# Designing an antibody Fv against a TusA family sulfurtransferase

The target is a sulfurtransferase TusA family protein from a Pseudomonadota bacterium.

Target sequence: MARTERAAQTLDMKGMNCPMPLIWARNMMEIMEPGESIEVLATDPGTIRDFKVYAKSAGHELVNWSETRGLITILLKKGAA

Starting Fv, numbered sequentially along each chain: VH: EVQLVQSGAEVKKPGASVKVSCKASGYTYTGPIAHWVRQAPGQGLEWMGRIDLESGGTNYAQKFQGRVTMTRDTSISTAYMELSRLRSDDTAVYYCARNGLKYWGQGTLVTVSS VL: QSVLTQPPSVSEAPRQRVTISCSGSSSNLERYPFHWYQQLPGKAPKLLIYYNKYRAAGVSDRFSGSKSGTSASLAISGLQSEDEADYYCAAIDLSDNTAVFGGGTKLTVL

Structure prediction before any mutation:
Amino acid sequence: MARTERAAQTLDMKGMNCPMPLIWARNMMEIMEPGESIEVLATDPGTIRDFKVYAKSAGHELVNWSETRGLITILLKKGAA
Amino acid sequence: EVQLVQSGAEVKKPGASVKVSCKASGYTYTGPIAHWVRQAPGQGLEWMGRIDLESGGTNYAQKFQGRVTMTRDTSISTAYMELSRLRSDDTAVYYCARNGLKYWGQGTLVTVSS
Amino acid sequence: QSVLTQPPSVSEAPRQRVTISCSGSSSNLERYPFHWYQQLPGKAPKLLIYYNKYRAAGVSDRFSGSKSGTSASLAISGLQSEDEADYYCAAIDLSDNTAVFGGGTKLTVL
């Protein structure tokens, strides 16, 4: 049975400007196990770019993202390294 | 898994300082933040502060500001906490913790008595 | 400064369910993750629940956590004598990695 993204914890950063959503998510990742996910809610348009860069540099997986009517939703999965 | 090994118990007189070490070892990654938490006999856990082992940046609880100094030696994966001007009510077990307060050291008993 | 209030003690019979509350005083706590720790006598704290509701590795599914607003709750079902311990909540300010602990709750299994 595959580990599913359904177990994501939601990190609500609506109304917070860059780089705060990234700072909070990065600090959250320290306690998480590899393969676990967080769902990040944000409204600052720069958040998507910040998370793309962070996931690549930190070895995490940006599973998906969306932006609809100013609401950004990001699903970030912790990598093994 | 991360193992955090702390220095041994210490007995100090009032007015002295104590420096407790916390060395990380293990095969899993460790995050850069080391926390220090103490517990007086029969009392609850009290957060003292944290240090970012990569930058050296610190943030101390207000109660300990001016008496606590947190440092590190990255070459040996070790964090340090020094508490000065000790008083009898500083008698406690001092813990280090890493990875968002996930991994804890065994604790170091510091006894302050005249 | 944020304060987390826990009942000093709770007790319940074996095989029953107990809930331990953790009430926050500051609106800032709404965004902070809550963690729960078990401390057996003479031992270091052990992480049970992180980020409000996720069980740490190796923790029985008898333990569960929840958060509403600035308050959190730890539930323990199927109580066993080995569950007798002190339990602490903690809240983490993820912006600067600072933390506060609740005062602790002694659980007695009668």
């Amino acid at each position: 049975m595959a580990r599913t993204e359904r177990a994501a914890q939601t990190l609500d950063m609506k109304g917070m400007n860059c780089p705060m959503p990234l700072i909070w998510a990065r600090n959250m990742m320290e306690i998480m196990e590899p393969g676990e996910s967080i769902e990040v809610l944000a409204t600052d348009p720069g958040t998507i770019r910040d998370f793309k860069v962070y996931a690549k540099s930190a070895g995490h997986e940006l599973v998906n993202w969306s932006e609809t009517r100013g609401l950004i939703t990001i699903l970030l999965k912790k990598g093994a390294a | 898994e991360v193992q955090l090994v702390q220095s041994g118990a210490e007995v100090k007189k009032p007015g002295a300082s104590v420096k407790v070490s916390c060395k990380a070892s293990g095969y899993t990654y460790t995050g850069p933040i080391a926390h220090w938490v103490r517990q007086a006999p029969g009392q609850g856990l009290e957060w003292m502060g944290r240090i970012d082992l990569e930058s050296g940046g610190t943030n101390y609880a207000q109660k300990f500001q001016g008496r606590v100094t947190m440092t590190r030696d990255t070459s040996i994966s070790t964090a340090y906490m020094e508490l000065s001007r000790l008083r009898s009510d500083d008698t406690a077990v001092y813990y280090c913790a890493r990875n968002g307060l996930k991994y804890w050291g065994q604790g170091t008993l510091v006894t302050v008595s005249s | 400064q944020s304060v987390l209030t826990q009942p000093p003690s709770v007790s319940e019979a074996p095989r029953q369910r107990v809930t331990i509350s953790c009430s926050g005083s500051s609106s800032n706590l709404e965004r902070y993750p809550f963690h729960w720790y078990q401390q057996l006598p003479g031992k270091a704290p052990k992480l049970l629940i992180y980020y409000n509701k996720y069980r740490a590795a190796g923790v029985s599914d008898r333990f569960s956590g929840s958060k509403s607003g600035t308050s959190a709750s730890l539930a323990i079902s199927g109580l066993q004598s080995e569950d007798e311990a002190d339990y602490y909540c903690a809240a983490i300010d993820l912006s600067d990695n600072t933390a506060v602990f609740g005062g602790g709750t002694k659980l007695t299994v009668l």

All structures and binding outcomes here are computed predictions, not laboratory measurements.

## Mutant 1

How does VL p.Arg31Asn/p.Tyr54Phe/p.Ser95Ile/p.Ala99Trp compare with the starting design?

The two are about level in the prediction, so the start remains the running best. In a shifted pose, CDR-L1 Asn31 loses arginine's hydrogen bond to the backbone of target Lys14. CDR-L2 Phe54, lacking a hydroxyl, gives up bonds to the target backbone but adds packing on target Met28. CDR-L3 position 95 moves from target Trp24 to Met20, while VL Trp99 makes no lasting contact. Gains and losses may cancel.

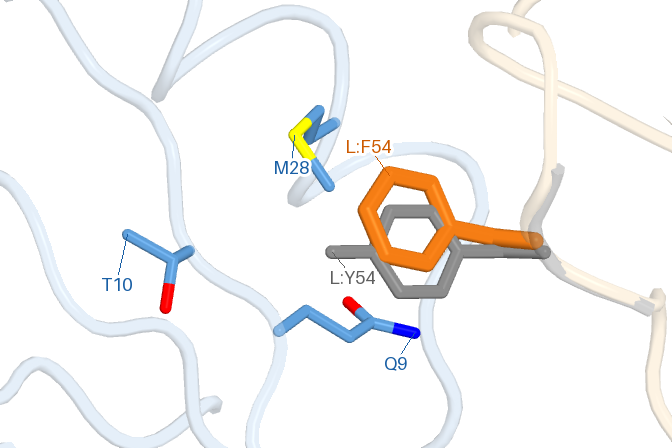
VL p.Tyr54Phe near target Gln9, Thr10 and Met28, with the old binder laid onto the new pose (old side chain gray, new orange, target blue). Throughout, dashed lines are the polar contacts of just the one model drawn; the text counts only contacts that most of the models share.

## Mutant 2

What follows from VH p.Tyr29Asp/p.Gly100Phe with VL p.Arg31Asn/p.Tyr54His?

Predicted affinity decreases sharply. No reliable pose emerges, so the cause is unclear. The replacements remove VH Tyr29's packing on target Lys78, alter two VL hydrogen-bonding residues and put a bulky ring in CDR-H3 beside target Glu30 and Ile31.

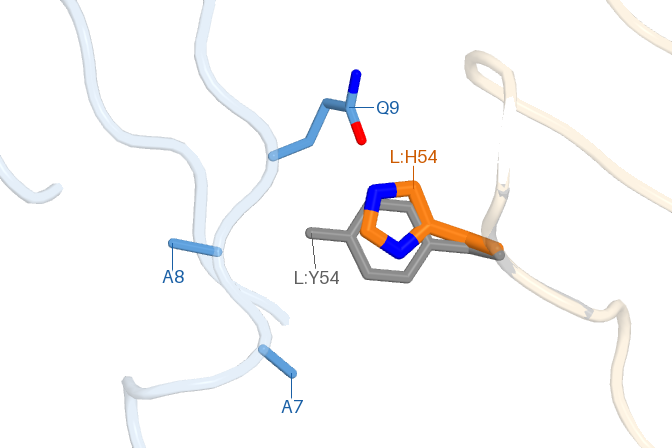
VL p.Tyr54His laid onto the earlier pose, near target Ala7, Ala8 and Gln9.

## Mutant 3

How does VL p.Tyr50Arg/p.Tyr51Ala/p.Leu94Arg/p.Ser95Val fare?

It is far inferior by the score, and cannot be placed with confidence. In the running best, these four residues cover target Trp24, Met28, Ile31 and Met32. Losing two rings and adding two charges plausibly suits that nonpolar surface poorly.

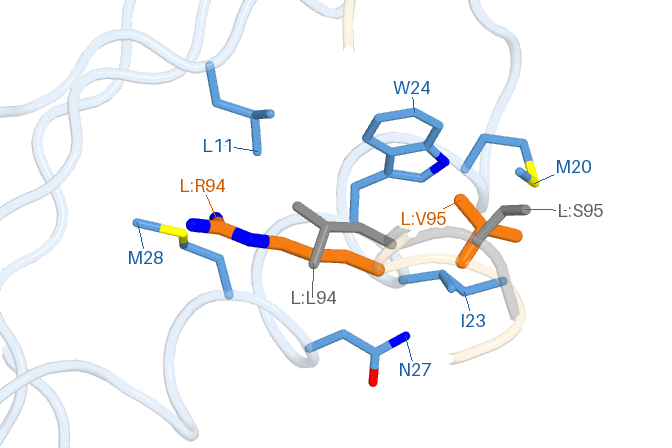
VL p.Leu94Arg/p.Ser95Val laid onto the earlier pose, near target Trp24, Asn27 and Met28.

## Mutant 4

What does VL p.His35Trp/p.Asn52Thr/p.Tyr54His/p.Asn97Gln do?

Predicted affinity is essentially unchanged, and the start stays. VL Trp35 packs on target Ile31 as histidine did, and VL Thr52 loses only a marginal contact. VL His54 trades backbone hydrogen bonds for packing on target Met28, while VL Gln97 drops the bond to target Asn27. New contacts from VL Pro33 and Tyr51 to target Trp24 may compensate.

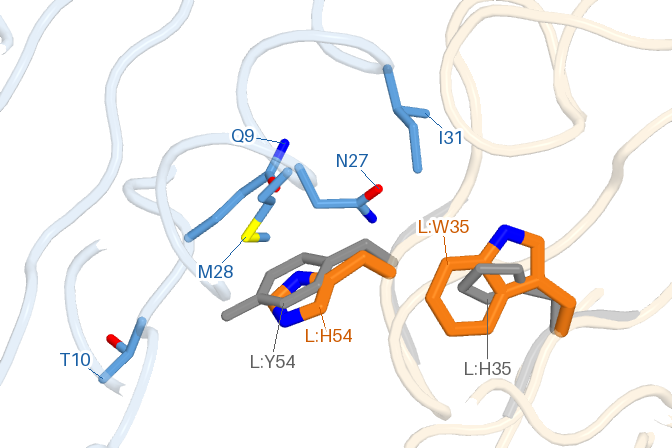
VL p.Tyr54His/p.His35Trp near target Gln9, Met28 and Ile31, with the old binder laid onto the new pose.

## Mutant 5

Where does VL p.Lys53Arg/p.Tyr54Leu/p.Asp93Glu/p.Leu94Ser land?

It comes out behind in the prediction. VL Arg53 gains a bond to the backbone of target Ala8, but VL Leu54 loses tyrosine's bonds and its packing on target Gln9. Small VL Ser94 keeps the backbone bond to target Asn27 without covering Met28, and VL Glu93 remains peripheral. The losses apparently outweigh the gains.

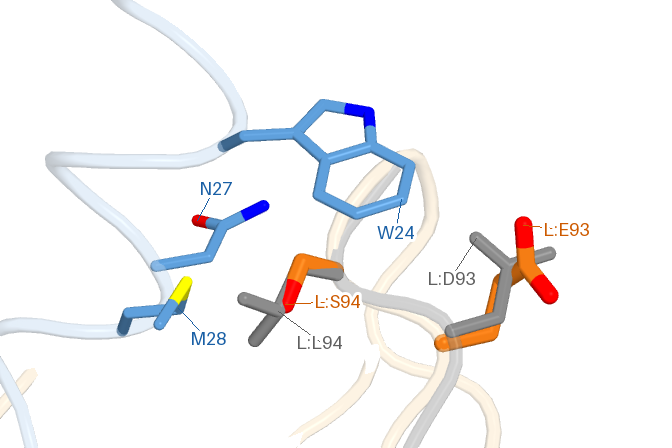
VL p.Leu94Ser/p.Asp93Glu near target Trp24, Asn27 and Met28.

## Mutant 6

What is the effect of VL p.Tyr50Arg/p.Tyr51Arg/p.Leu94Val/p.Asn97Asp?

This mutant is expected to be a weaker binder. Framework VL Arg50 forms a salt bridge with target Glu36 but leaves Met32. VL Arg51 still meets target Met28, yet loses the bond to Thr10's backbone. VL Val94 and Asp97 both give up bonds to target Asn27. One new charge pair seems unable to repay all this.

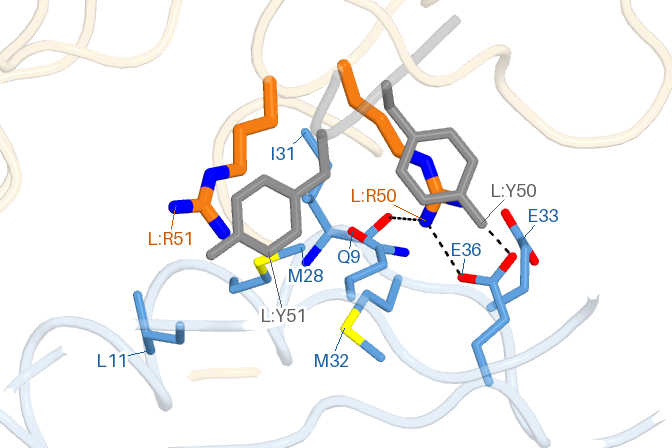
VL p.Tyr50Arg/p.Tyr51Arg near target Met28, Ile31, Met32 and Glu36.

## Mutant 7

How does VH p.Tyr29Pro/p.Gly100Gln with VL p.Tyr54Phe/p.Leu94Asp perform?

Predicted affinity increases, and it becomes the running best, carrying all four replacements forward. Where glycine only grazed the target helix, VH Gln100 packs on target Asn27, Glu30 and Ile31 and hydrogen-bonds to the first two. Its amide can both donate and accept, which suits this polar pair.

The pose shifts, and VL Phe54 exchanges backbone bonds for packing across target Gln9, Thr10, Leu11 and Met28. VL Asp94 sheds leucine's packing but bonds to target Asn27, while VH Pro29 leaves target Lys78. Since VL Phe54 also appeared in level mutant 1, VH Gln100 is a plausible contributor, though its effect is not isolated.

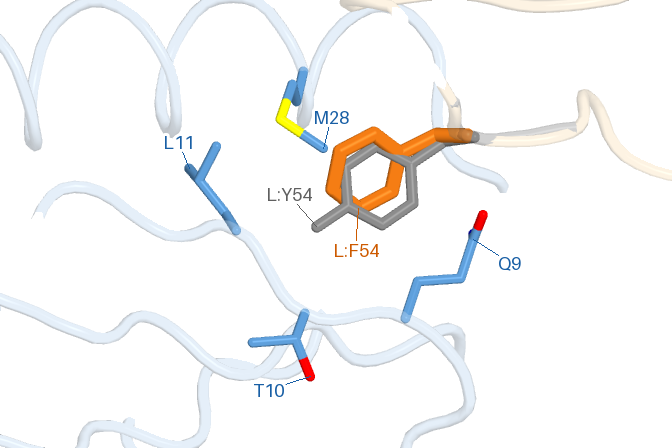
VL p.Tyr54Phe near target Gln9, Thr10, Leu11 and Met28, with the old binder laid onto the new pose.

## Mutant 8

What happens with VH p.Thr30Tyr/p.Gln100His/p.Lys102Ile and VL p.Arg55Leu?

It falls far behind mutant 7 in the prediction, with no dependable pose. In the running best, VH Lys102 bonds to the backbone of target Ile31 and forms a salt bridge with Glu33. Isoleucine's side chain can do neither, which may matter alongside the loss of VH Gln100.

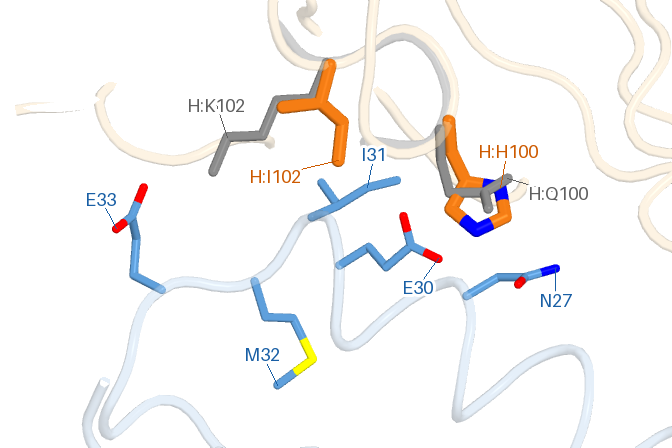
VH p.Gln100His/p.Lys102Ile laid onto the earlier pose, near target Asn27, Glu30, Ile31 and Glu33.

## Mutant 9

How does VH p.Gly31Asp with VL p.Tyr51Phe/p.Asn52Phe/p.Asp94Tyr compare?

It is expected to be a much weaker binder. VL Phe52 and Tyr94 add packing on target Trp24, but VL positions 51 and 94 lose their bonds to target Asn27. CDR-H1 Asp31 brings a negative charge close to target Glu30, and VH Gln100 loses its hold on that glutamate. Repulsion and lost hydrogen bonds probably outweigh the extra aromatic contact.

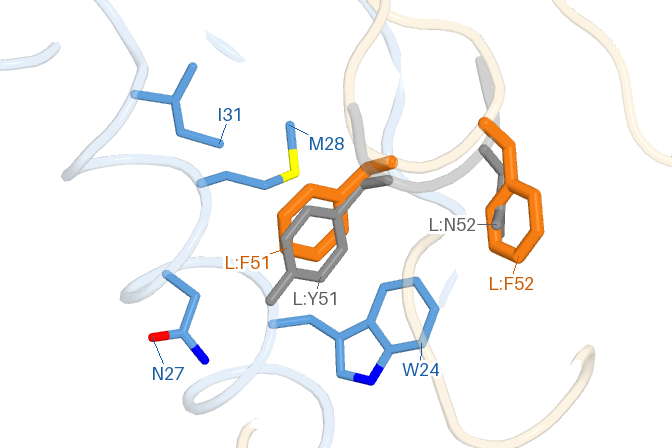
VL p.Tyr51Phe/p.Asn52Phe near target Trp24, Asn27, Met28 and Ile31.

## Mutant 10

What comes of VH p.Lys102Glu/p.Tyr103Leu with VL p.Tyr51Phe/p.Asn52Asp?

By the score it is far inferior, and its pose is uncertain. VH Glu102 would face target Glu33 with a like charge, and VL Phe51 lacks the hydroxyl available for bonding to target Asn27. The other two positions had only marginal contacts.

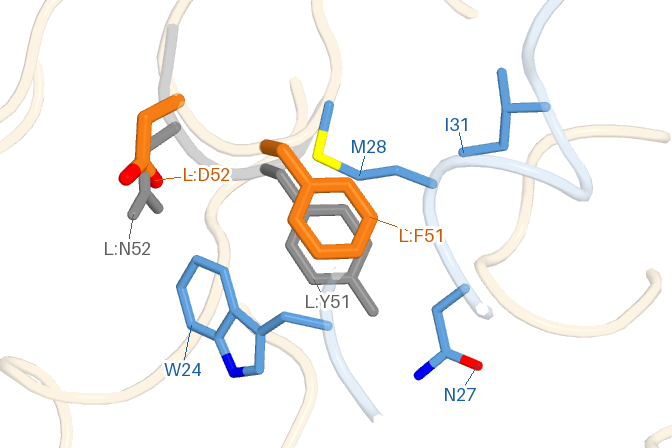
VL p.Tyr51Phe/p.Asn52Asp near target Trp24, Asn27 and Met28.

## Mutant 11

How does the Fv respond to VH p.Asn99Met/p.Lys102Trp and VL p.Arg31Thr/p.Tyr50Ala?

Predicted affinity decreases steeply, and no trustworthy complex is modelled. The replacements remove VH Asn99, which bonded to the backbone of target Glu30, the charge of VH Lys102, and the VL Tyr50 ring over target Met28 and Ile31. Any of these could contribute.

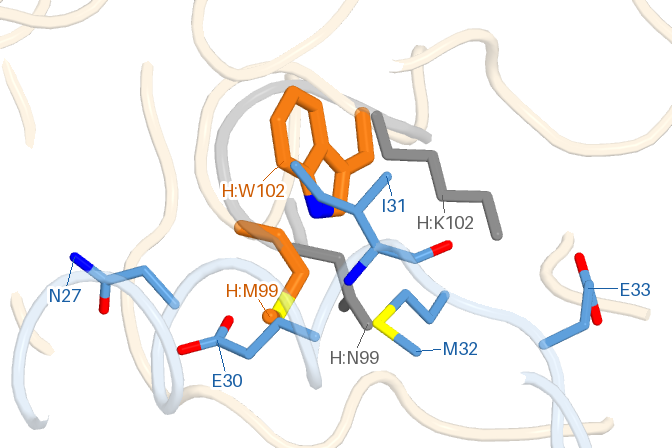
VH p.Lys102Trp/p.Asn99Met laid onto the earlier pose, near target Glu30, Ile31 and Glu33.

## Mutant 12

What results from VH p.Asn99Gly with VL p.Tyr50Trp/p.Phe54Leu/p.Asp94Glu?

The prediction puts it far behind, without a credible pose. VH Gly99 has no side chain to offer target Glu30. The VL replacements are conservative, but resize residues that met target Leu11, Asn27, Met28 and Ile31, so shape may matter as well as chemistry.

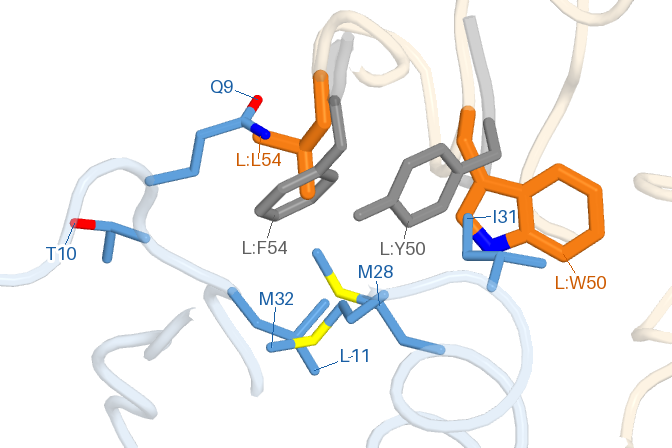
VL p.Phe54Leu/p.Tyr50Trp near target Gln9, Leu11, Met28 and Ile31.

## Mutant 13

How does VH p.Gln100Thr/p.Lys102His with VL p.Pro33Leu/p.Tyr51Leu rank?

A much weaker binder is expected, and its placement is unresolved. Both CDR-H3 side chains shorten, perhaps falling short of target Glu30 and Glu33. The VL replacements also change two residues that packed on target Trp24.

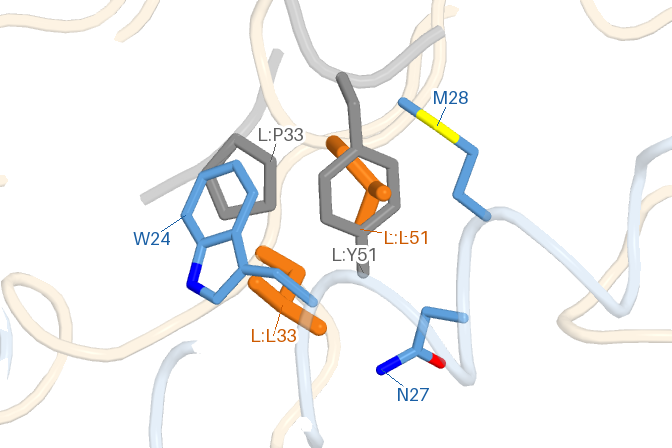
VL p.Tyr51Leu/p.Pro33Leu near target Trp24, Asn27 and Met28.

## Mutant 14

What does VH p.Gln100Lys with VL p.Tyr51Glu/p.Arg55Leu/p.Asp94Thr yield?

It is inferior by the score. VH Lys100 keeps the packing and forms a salt bridge with target Glu30, but VH position 100 and VL positions 51 and 94 all lose their bonds to target Asn27. VL Glu51 also leaves target Met28. VL Leu55 keeps its backbone bond to target Gln9 and adds packing on Arg6, evidently too little to compensate.

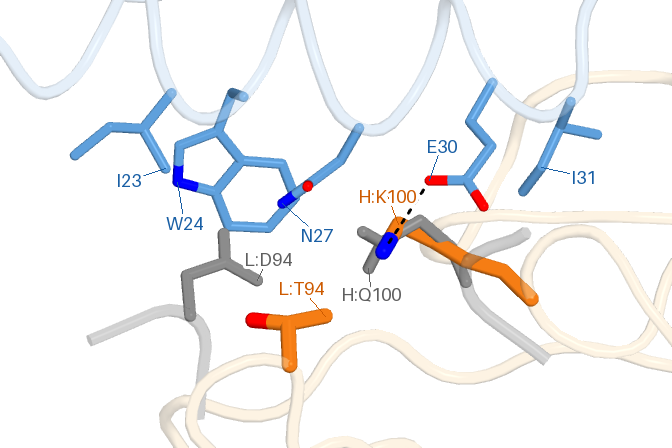
VH p.Gln100Lys and VL p.Asp94Thr near target Asn27, Glu30 and Ile31.

## Mutant 15

Where does VH p.Gln100Val with VL p.Pro33Ala/p.His35Trp/p.Ala57Lys stand?

Predicted affinity decreases greatly. VH Val100 still packs on target Asn27, Glu30 and Ile31, but its side chain cannot hydrogen-bond. VL Ala33 and Lys57 keep their earlier contacts, VL Trp35 packs more fully on target Ile31, and VL Lys53 loses its bond to target Thr10's backbone. The missing hydrogen bonds are a likely cause.

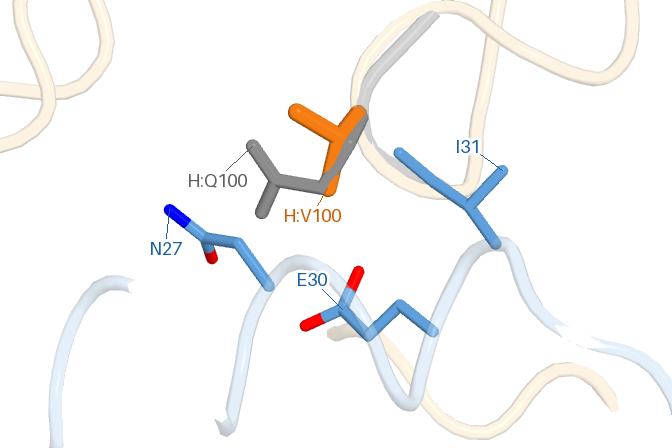
VH p.Gln100Val near target Asn27, Glu30 and Ile31.

## Mutant 16

What is the outcome of VL p.Tyr32Leu/p.Ala56Val/p.Ile92Asn/p.Ser95Ile?

It comes out ahead in the prediction and becomes the running best. None of these positions made a lasting contact in mutant 7. Now VL Ile95 packs on target Met20, a good nonpolar match, and VL Leu47 regains target Ile31. VL Leu32 and Val56 brush target Trp24 and Ile31 respectively, while VL Asn92 stays clear. Added nonpolar contact may explain the gain, although level mutant 1 also had VL Ile95.

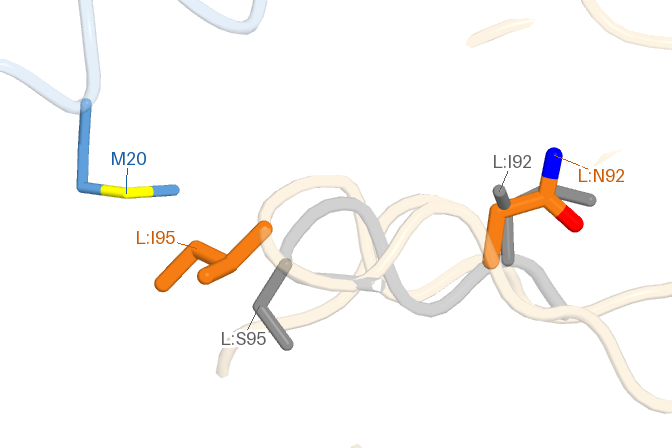
VL p.Ser95Ile/p.Ile92Asn near target Met20.

## What the predictions favor

Mutant 16 is the overall best, combining its four replacements with those of mutant 7. It has a confidently modelled interface and is expected to be a stronger binder than the start.

Final Fv: VH: EVQLVQSGAEVKKPGASVKVSCKASGYTPTGPIAHWVRQAPGQGLEWMGRIDLESGGTNYAQKFQGRVTMTRDTSISTAYMELSRLRSDDTAVYYCARNQLKYWGQGTLVTVSS VL: QSVLTQPPSVSEAPRQRVTISCSGSSSNLERLPFHWYQQLPGKAPKLLIYYNKFRVAGVSDRFSGSKSGTSASLAISGLQSEDEADYYCAANDDIDNTAVFGGGTKLTVL

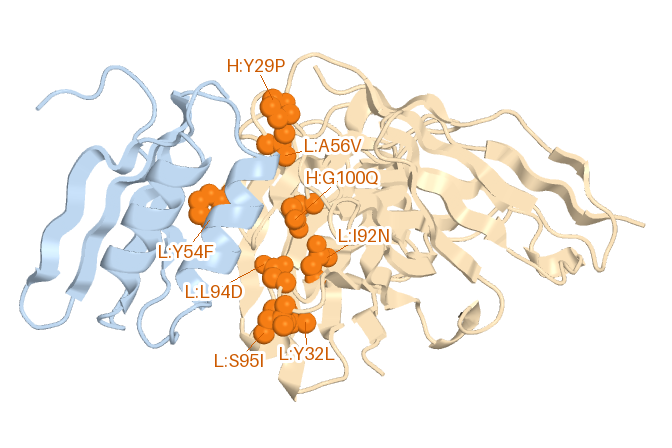
The final complex, with the target pale blue, the binder pale orange and side chains that differ from the start as orange spheres.

Because replacements always came in groups, preferences at single positions are inferences. Along target Asn27, Glu30 and Glu33, the predictions favor polar partners: amides at VH 99 and 100, lysine at VH 102 and aspartate at VL 94.

Over target Leu11, Trp24, Met28 and Ile31, they favor rings: tyrosines at VL 50 and 51, the latter also bonding to target Asn27, and phenylalanine at VL 54. VL Pro33, Leu47 and Ile95 complete the nonpolar cover, the last reaching target Met20.

The predictions disfavor acidic side chains beside target Glu30 or Glu33, charged or small residues in place of the two VL tyrosines, and giving up hydrogen bonds to target Asn27 for extra packing or a salt bridge.